# Editing a minibinder against RuvC

The target is the crossover junction endodeoxyribonuclease RuvC from Candidatus Uhrbacteria, or possibly one domain of it. RuvC enzymes cut Holliday junctions in DNA. The site is a largely helical surface, edged by loops and a strand, and the design is an 81-residue minibinder.

Target sequence: MRKHMKKWRRSPTRWRIWMMCRRCLRISSRVLANRMNTTPKVTLGIDPGYDRMGYAVIVGDVGQETLLDVGCIQTEKTDTHAKRLSVIAREVRGLFDTHHPTRLAIETLFFSNNQTTALAVAEARGVVLAIAGAFTVEVIELGPGQVKQSVTGNGAADKQQVQEMIKRILHLKEIPKPDDAADAAAIAWAGLVG

Starting design: MSRRERFERRLERRMRRALENVRRLEDGASGAFRRIVRKYESMVERELARGPEGRAQAVIYAKFLIVAAEAYLDTLRRLAR

Predicted structure:
């Protein structure tokens, strides 16, 4: 992988991408020393959901950003509601423990015609907020269209337009899958720039 | 009082209890968490003030707050060492 922040991107696998530690910081001395003197922004983006919750982690500032992790938390429809929320909680805590985000970007609650789905999503979102709060992480709530506007310059852009633009911005070889992961990458980037 | 109204009052009581438990932690809530909680608490009140048209929305915000407050306390207990 090459990344916009080429200083971070010694083309390692995702799991070997730069983690903040003293030993790792000796690899690219002058550039990384400047970043050690300021705490880097680590933006966790969450696309709230109950069946699937997208997540993405971007390190660095605008113009220097690198996608560090991206994916999707999935829950089993046959599990109890409590179990499904506990899976979400465990996985989100894992993201905090792994990446130590300095900020969380998350969309405001938006409701579909299906109130049952809206309730479950609201509860899943509550779990995420609680964990961010317990880790004392700054929370950036993004309104309707704000992510689209930030990524494409057009608040009415469709999902495909947003996904193609985030691929270009982050210098990705392909759009992350599933769609929820790609959406979370866009949310993380919008939280970085907003 | 209707079945819906009884459900809504029980939900409100659970929400208030969960939020009160968070407040009793002297070092508990981060500034960001407190700001979001206050925002959504006031959104619940605003939606309830709209009467029947706001009730479904108020329930959604209340569920968010209940889960957030309860999960917050649980996460703090897990982090305590």
């Amino acid at each position: 992988m090459r990344k916009h922040m080429k200083k971070w991107r010694r083309s390692p696998t995702r799991w070997r991408i730069w983690m903040m530690c003293r030993r790792c910081l000796r690899i690219s001395s002058r550039v990384l020393a400047n970043r050690m003197n300021t705490t880097p922004k680590v933006t966790l983006g969450i696309d709230p959901g109950y069946d699937r919750m997208g997540y993405a982690v971007i390190v660095g500032d605008v113009g220097q950003e690198t996608l560090l992790d991206v994916g999707c938390i999935q829950t089993e429809k046959t599990d109890t509601h409590a179990k499904r929320l506990s899976v979400i909680a465990r996985e989100v805590r894992g993201l905090f423990d792994t990446h130590h985000p300095t900020r969380l970007a998350i969309e405001t609650l938006f409701f579909s015609n299906n109130q049952t789905t809206a309730l479950a999503v609201a509860e899943a979102r509550g779990v995420v907020l609680a964990i961010a709060g317990a880790f004392t992480v700054e929370v950036i709530e993004l309104g309707p269209g704000q992510v689209k506007q930030s990524v494409t310059g057009n608040g009415a852009a469709d999902k495909q337009q947003v996904q193609e633009m985030i691929k270009r911005i982050l210098h990705l070889k392909e759009i992350p899958k599933p769609d929820d992961a790609a959406d979370a990458a866009a949310i993380a980037w919008a939280g970085l720039v907003g | 009082m209707s079945r819906r109204e009884r459900f809504e009052r029980r939900l409100e009581r659970r929400m208030r209890r969960a939020l009160e438990n968070v407040r009793r932690l002297e070092d508990g809530a981060s500034g960001a968490f407190r700001r979001i909680v206050r925002k959504y608490e006031s959104m619940v009140e605003r939606e309830l003030a709209r009467g029947p048209e706001g009730r479904a929305q108020a329930v959604i915000y209340a569920k968010f707050l209940i889960v957030a407050a309860e999960a917050y306390l649980d996460t703090l207990r897990r982090l305590a060492r």

All structures and binding effects described here were computed, not measured in a laboratory. Each candidate was made from the running best and compared with it. Edited residues always belong to the binder.

## Ile60Gly

Ile60Gly was predicted to diminish binding. Ile60, in binder helix 3, had rested against target Phe111 and Leu119, and the candidate could not be placed reliably. Glycine has no side chain and favors helices poorly, so it may have cost both contact and stability.

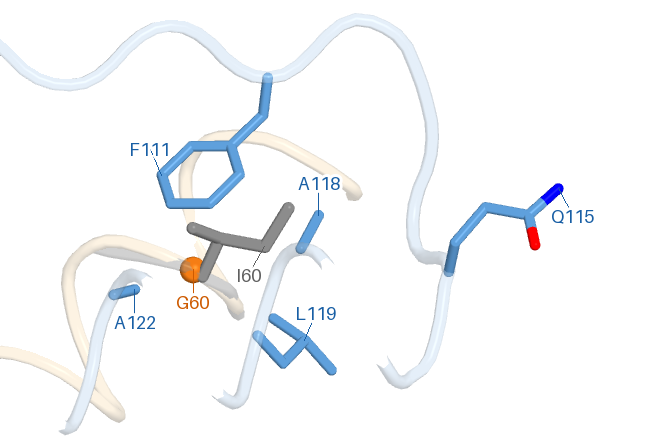
Ile60Gly near target Phe111 and Leu119, with the old side chain gray, the new one orange and target residues blue. Dashes in these pictures mark polar contacts in a single prediction; the text follows the consensus of the predictions, so the two can differ.

## Gln57Glu + Ile60Thr

Gln57Glu + Ile60Thr ranked far worse. Both original residues had touched target Phe111, and the new binding geometry was uncertain. A charge and a smaller, polar side chain probably suited this hydrophobic patch poorly, though their effects could not be separated.

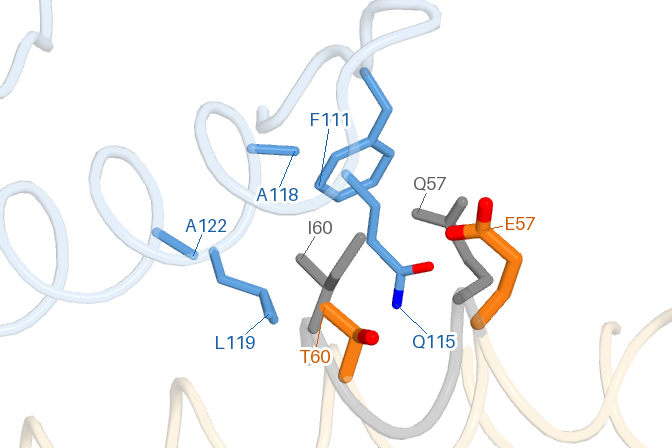
Gln57Glu + Ile60Thr, laid onto the earlier pose, near target Phe111 and Leu119.

## Tyr61Arg

With Tyr61Arg, predicted affinity was lower. The helix 3 tyrosine had lain against target Leu109, whereas the candidate found no dependable orientation. Charged arginine was presumably a poor substitute for a ring beside leucine.

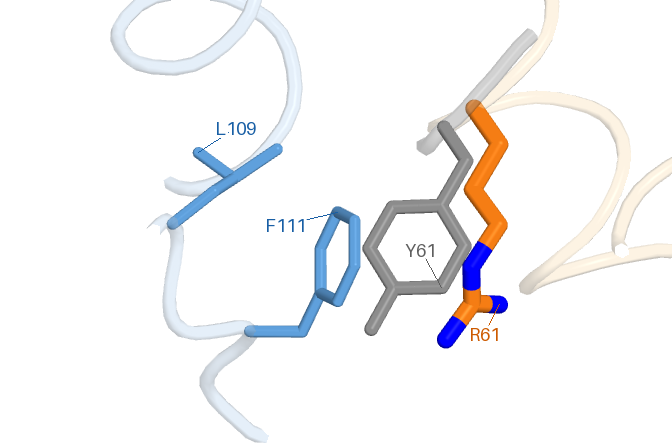
Tyr61Arg near target Leu109 and Phe111.

## Ser30Ala

Ser30Ala made the modelled interaction much weaker, leaving the binder's placement unresolved. Ser30, in the loop before helix 2, had touched target Thr136. That contact hardly explained so large a drop; perhaps the hydroxyl helped shape the loop.

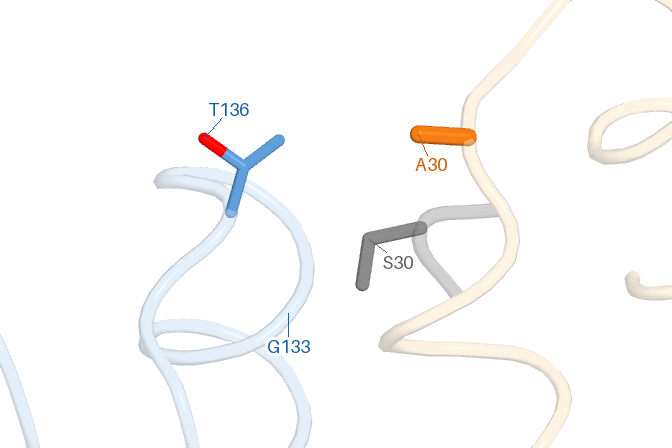
Ser30Ala, laid onto the earlier pose, near target Gly133 and Thr136.

## Phe64Tyr + Ala71Glu

Phe64Tyr + Ala71Glu ranked worse and gave no trustworthy complex. In helix 3, Phe64 had nestled among target Leu109, Ala122, Arg125, Gly126 and Leu129, while Ala71 had grazed Val127 and Ala130. Either edit could have forced a polar group into mostly nonpolar surroundings.

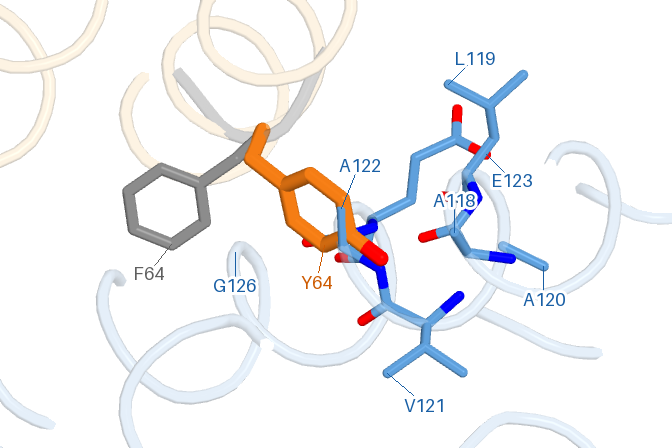
Phe64Tyr, laid onto the earlier pose, near target Leu119, Ala122 and Gly126.

## Tyr72Arg

The Tyr72Arg candidate was expected to be a much weaker binder, and its docking was uncertain. Tyr72, in helix 3, had covered target Ala130, Gly133 and Ala134. Such small residues probably offered a flat bed for a ring, with nothing to balance arginine's charge.

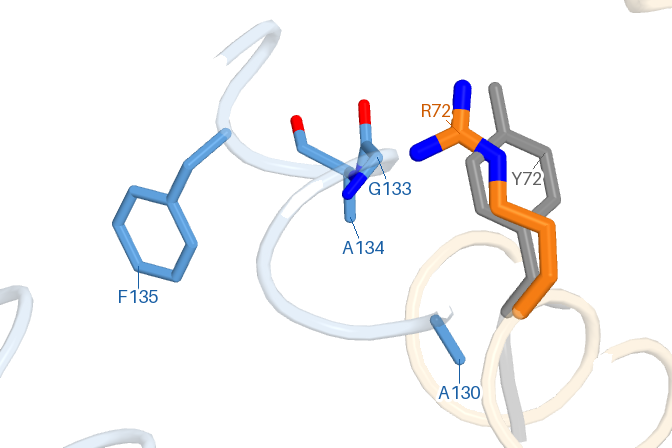
Tyr72Arg, laid onto the earlier pose, near target Ala130, Gly133 and Ala134.

## Lys39Arg

Lys39Arg was predicted to diminish binding despite keeping the positive charge. Lys39, in helix 2, had formed a salt bridge with target Glu141. The candidate's contacts could not be read reliably, so the cause remained unclear.

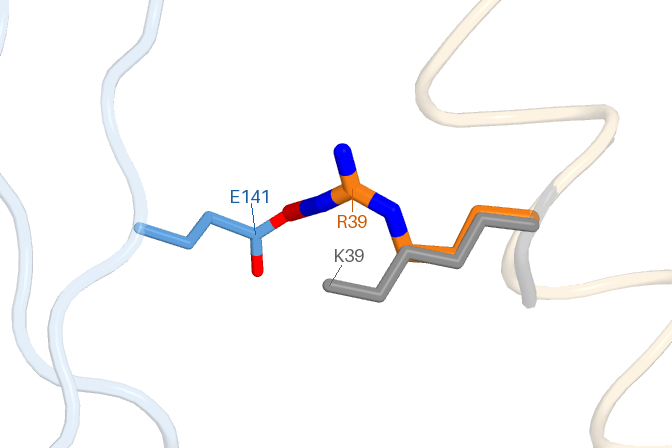
Lys39Arg near target Glu141.

## Ala56Pro + Lys63Arg

Ala56Pro + Lys63Arg was predicted to boost binding and became the running best. In helix 3, Ala56 had only brushed target Gln115, but Pro56 formed a backbone hydrogen bond with it. Lys63 had touched target Glu123; Arg63 made a salt bridge there and also reached Leu119. Arginine's reach and proline's rigidity may each have helped, but neither was tested alone.

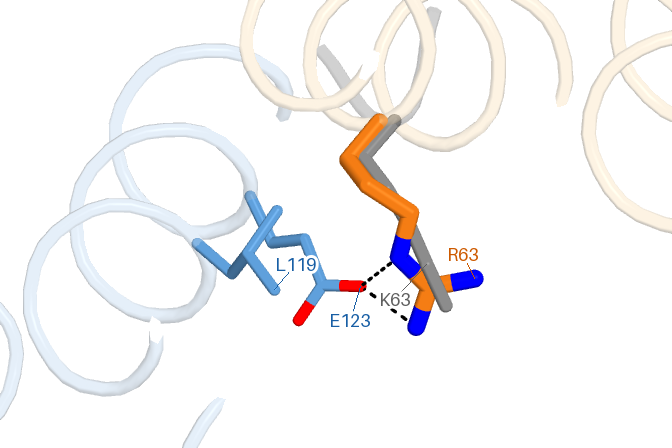
Lys63Arg near target Leu119 and Glu123.

## Ala68Tyr

Ala68Tyr weakened the modelled interaction. Ala68, in helix 3, had faced target Gly126, and tyrosine extended to Leu129 and Ala130. However, binder Phe33 lost its hold on target Leu129, Ala130 and Gly133, suggesting that the new ring crowded out a neighbor.

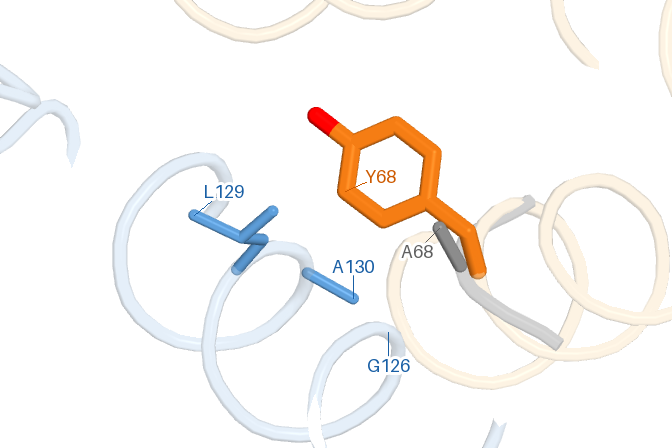
Ala68Tyr near target Gly126, Leu129 and Ala130.

## Phe64Met

Phe64Met ranked far better and was carried forward. Methionine kept phenylalanine's contacts with target Ala122 and Leu129 but gave up Leu109, Arg125 and Gly126. Elsewhere some contacts lapsed, while binder Tyr61 reached target Phe111 and binder Asp74 formed a salt bridge with target Arg93. A flexible hydrophobic chain may have let the helix settle better than a rigid ring allowed.

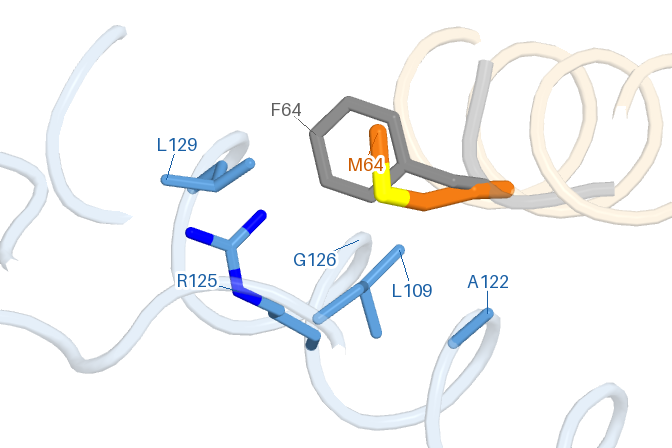
Phe64Met near target Leu109, Ala122, Arg125, Gly126 and Leu129.

## Tyr61Asn + Tyr72His

Predicted affinity was far lower with Tyr61Asn + Tyr72His, and no credible arrangement emerged. Tyr61 had met target Leu109 and Phe111, and Tyr72 had spanned target Ala130, Gly133 and Ala134. Smaller, more polar replacements probably covered these patches less well, though either edit could have dominated.

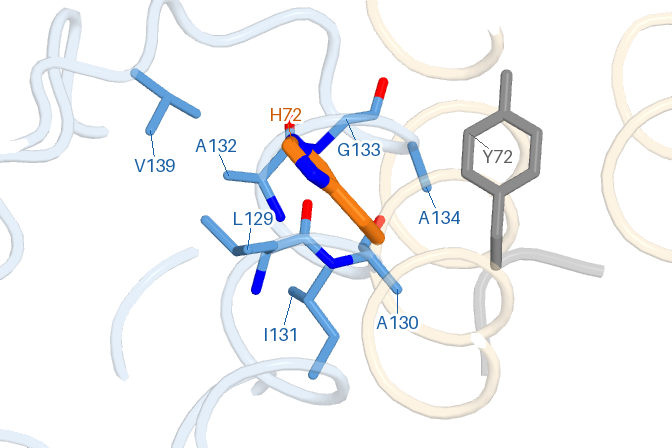
Tyr72His, laid onto the earlier pose, near target Ala130, Gly133 and Ala134.

## Ala68Val

Ala68Val left predicted affinity about the same and was not kept. Valine retained target Gly126 and added Ala130, but binder Phe33 and Tyr72 both lost touch with that alanine. Modest bulk seemed tolerable here, merely redistributing contacts.

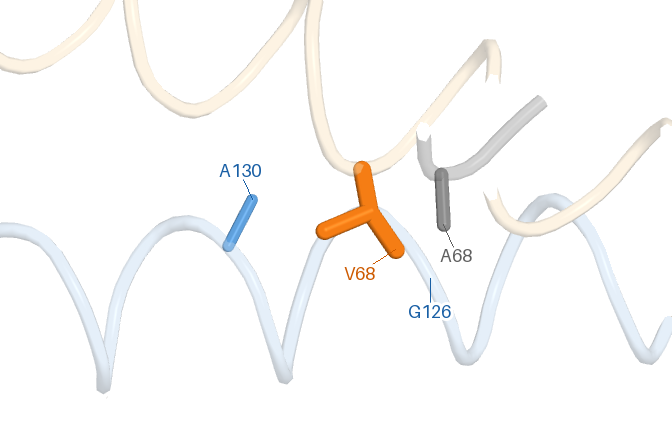
Ala68Val near target Gly126 and Ala130.

## Phe33Val

Phe33Val ranked worse. The helix 2 phenylalanine had leaned on target Ala130, whereas valine touched Gly133 instead. The shorter side chain likely filled the space against the target helix less completely.

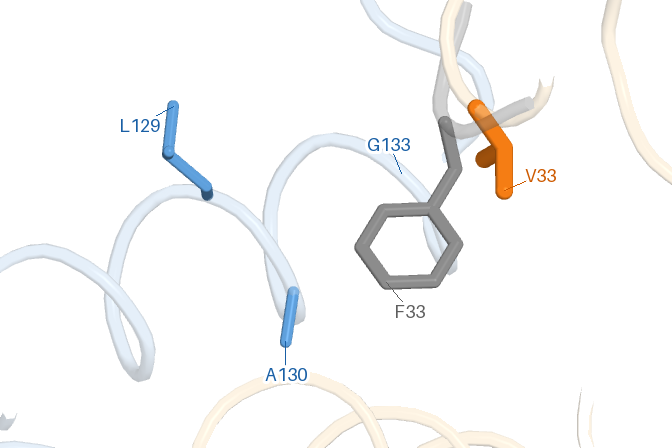
Phe33Val near target Leu129, Ala130 and Gly133.

## Val67His

With Val67His, the modelled interaction was essentially unchanged, and the running best stood. This helix 3 position kept its contact with target Glu123 and added Leu85. The cost of partly burying a polar ring may have offset the extra reach.

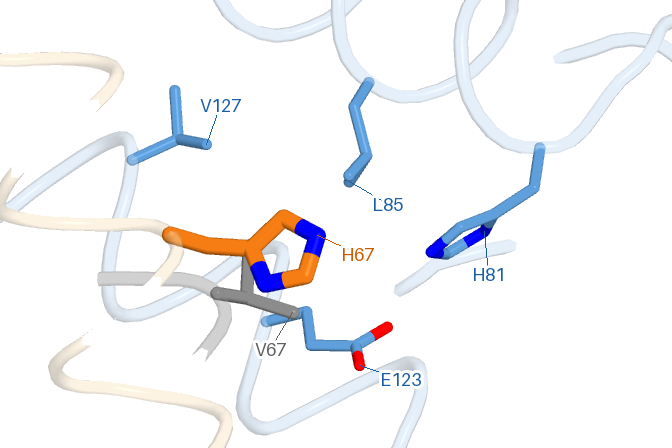
Val67His near target Leu85, Glu123 and Val127.

## Tyr40Phe + Ile60Met

Tyr40Phe + Ile60Met was predicted to diminish binding sharply, with no reliable fit. Tyr40, in helix 2, had hydrogen-bonded to target Arg125 and Glu141, using a hydroxyl that phenylalanine lacks. Ile60 had lain against target Phe111, Gln115, Ala118 and Leu119. Losing the hydroxyl or the branched shape could have accounted for the drop.

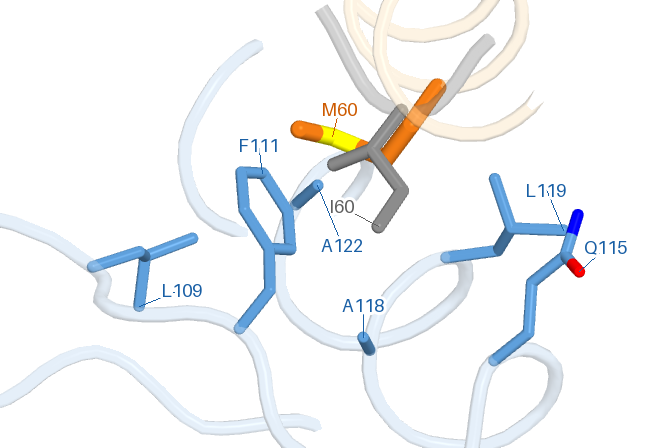
Ile60Met near target Phe111, Gln115, Ala118 and Leu119.

## Leu76Arg

The Leu76Arg candidate was expected to be a stronger binder and became the running best. Near the end of helix 3, arginine touched target Ala134 just as leucine had. Binder Ala32 gained target Thr136 and binder Thr75 gained target Arg93, while binder Ile36 and Ile60 lost some contact. These shifts did not clearly explain the gain; a charged tip may have suited the interface edge.

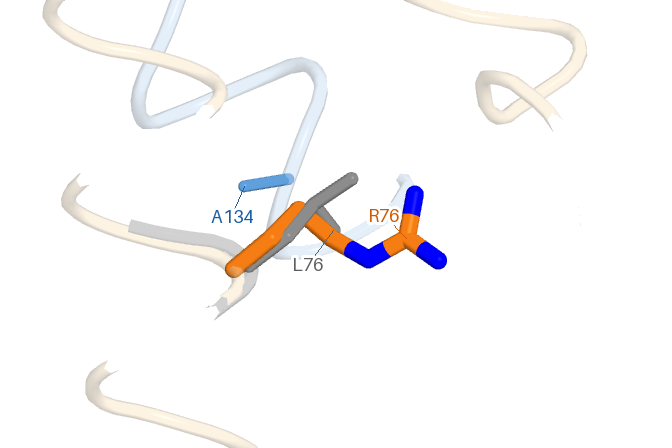
Leu76Arg near target Ala134.

## Pro56Tyr

Pro56Tyr lowered predicted affinity. Proline by then only skimmed target Gln115, whereas tyrosine pressed against it and hydrogen-bonded to its backbone. The added contact did not explain the outcome, which might instead have reflected the loss of proline's backbone restraint.

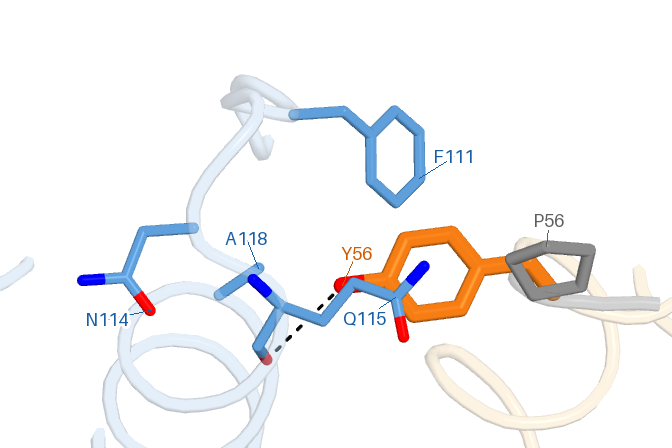
Pro56Tyr near target Phe111, Asn114 and Gln115.

## Val59Leu + Tyr72Val

Val59Leu + Tyr72Val ranked far worse. In helix 3, Leu59 made firm contact with target Leu119, which valine had scarcely reached. Val72 kept target Ala130 and Ala134 but lost Gly133, and among other shifts binder Ile60 left target Phe111. Removal of the ring was a plausible cause, given Tyr72Arg, but was not isolated here.

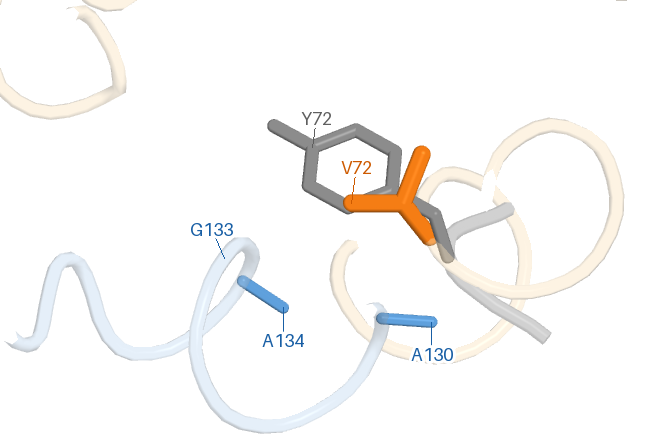
Tyr72Val near target Ala130, Gly133 and Ala134.

## What the target wants from a binder

The best design carried Ala56Pro + Lys63Arg + Phe64Met + Leu76Arg. It ranked far better than the start, and its interface was predicted with confidence.

Final design: MSRRERFERRLERRMRRALENVRRLEDGASGAFRRIVRKYESMVERELARGPEGRPQAVIYARMLIVAAEAYLDTRRRLAR

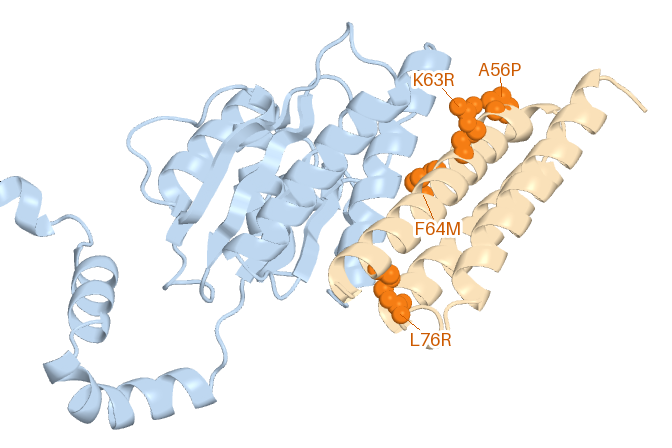
The final complex, with the target pale blue, the binder pale orange and side chains that differ from the start as orange spheres.

The predictions favored a hydrophobic center. Binder Ile60 and Tyr61 covered the target's Leu109, Phe111 and Leu119, flexible Met64 sat by target Ala122 and Leu129, and the rings of binder Phe33 and Tyr72 lay over the small target residues around Ala130. Binder position 68 suited alanine or valine, and position 67 accepted valine or histidine.

Around that center, the models favored polar partners: binder Lys39 and Tyr40 at target Glu141, with Tyr40 also bonding to target Arg125, and binder Asp74 opposite target Arg93. They also preferred binder Ser30, Arg76, and Pro56 together with Arg63, which paired with target Glu123. The evidence for Tyr40 and Arg63 came only from paired edits, and Asp74 was never varied.

The predictions argued against shrinking binder residues 33 or 60, putting arginine at 39, 61 or 72, removing the hydroxyl at 30, or placing tyrosine at 56 or 68. Extra contacts at an edited residue were a poor guide to predicted affinity, and the fit of its neighbors had to be weighed as well.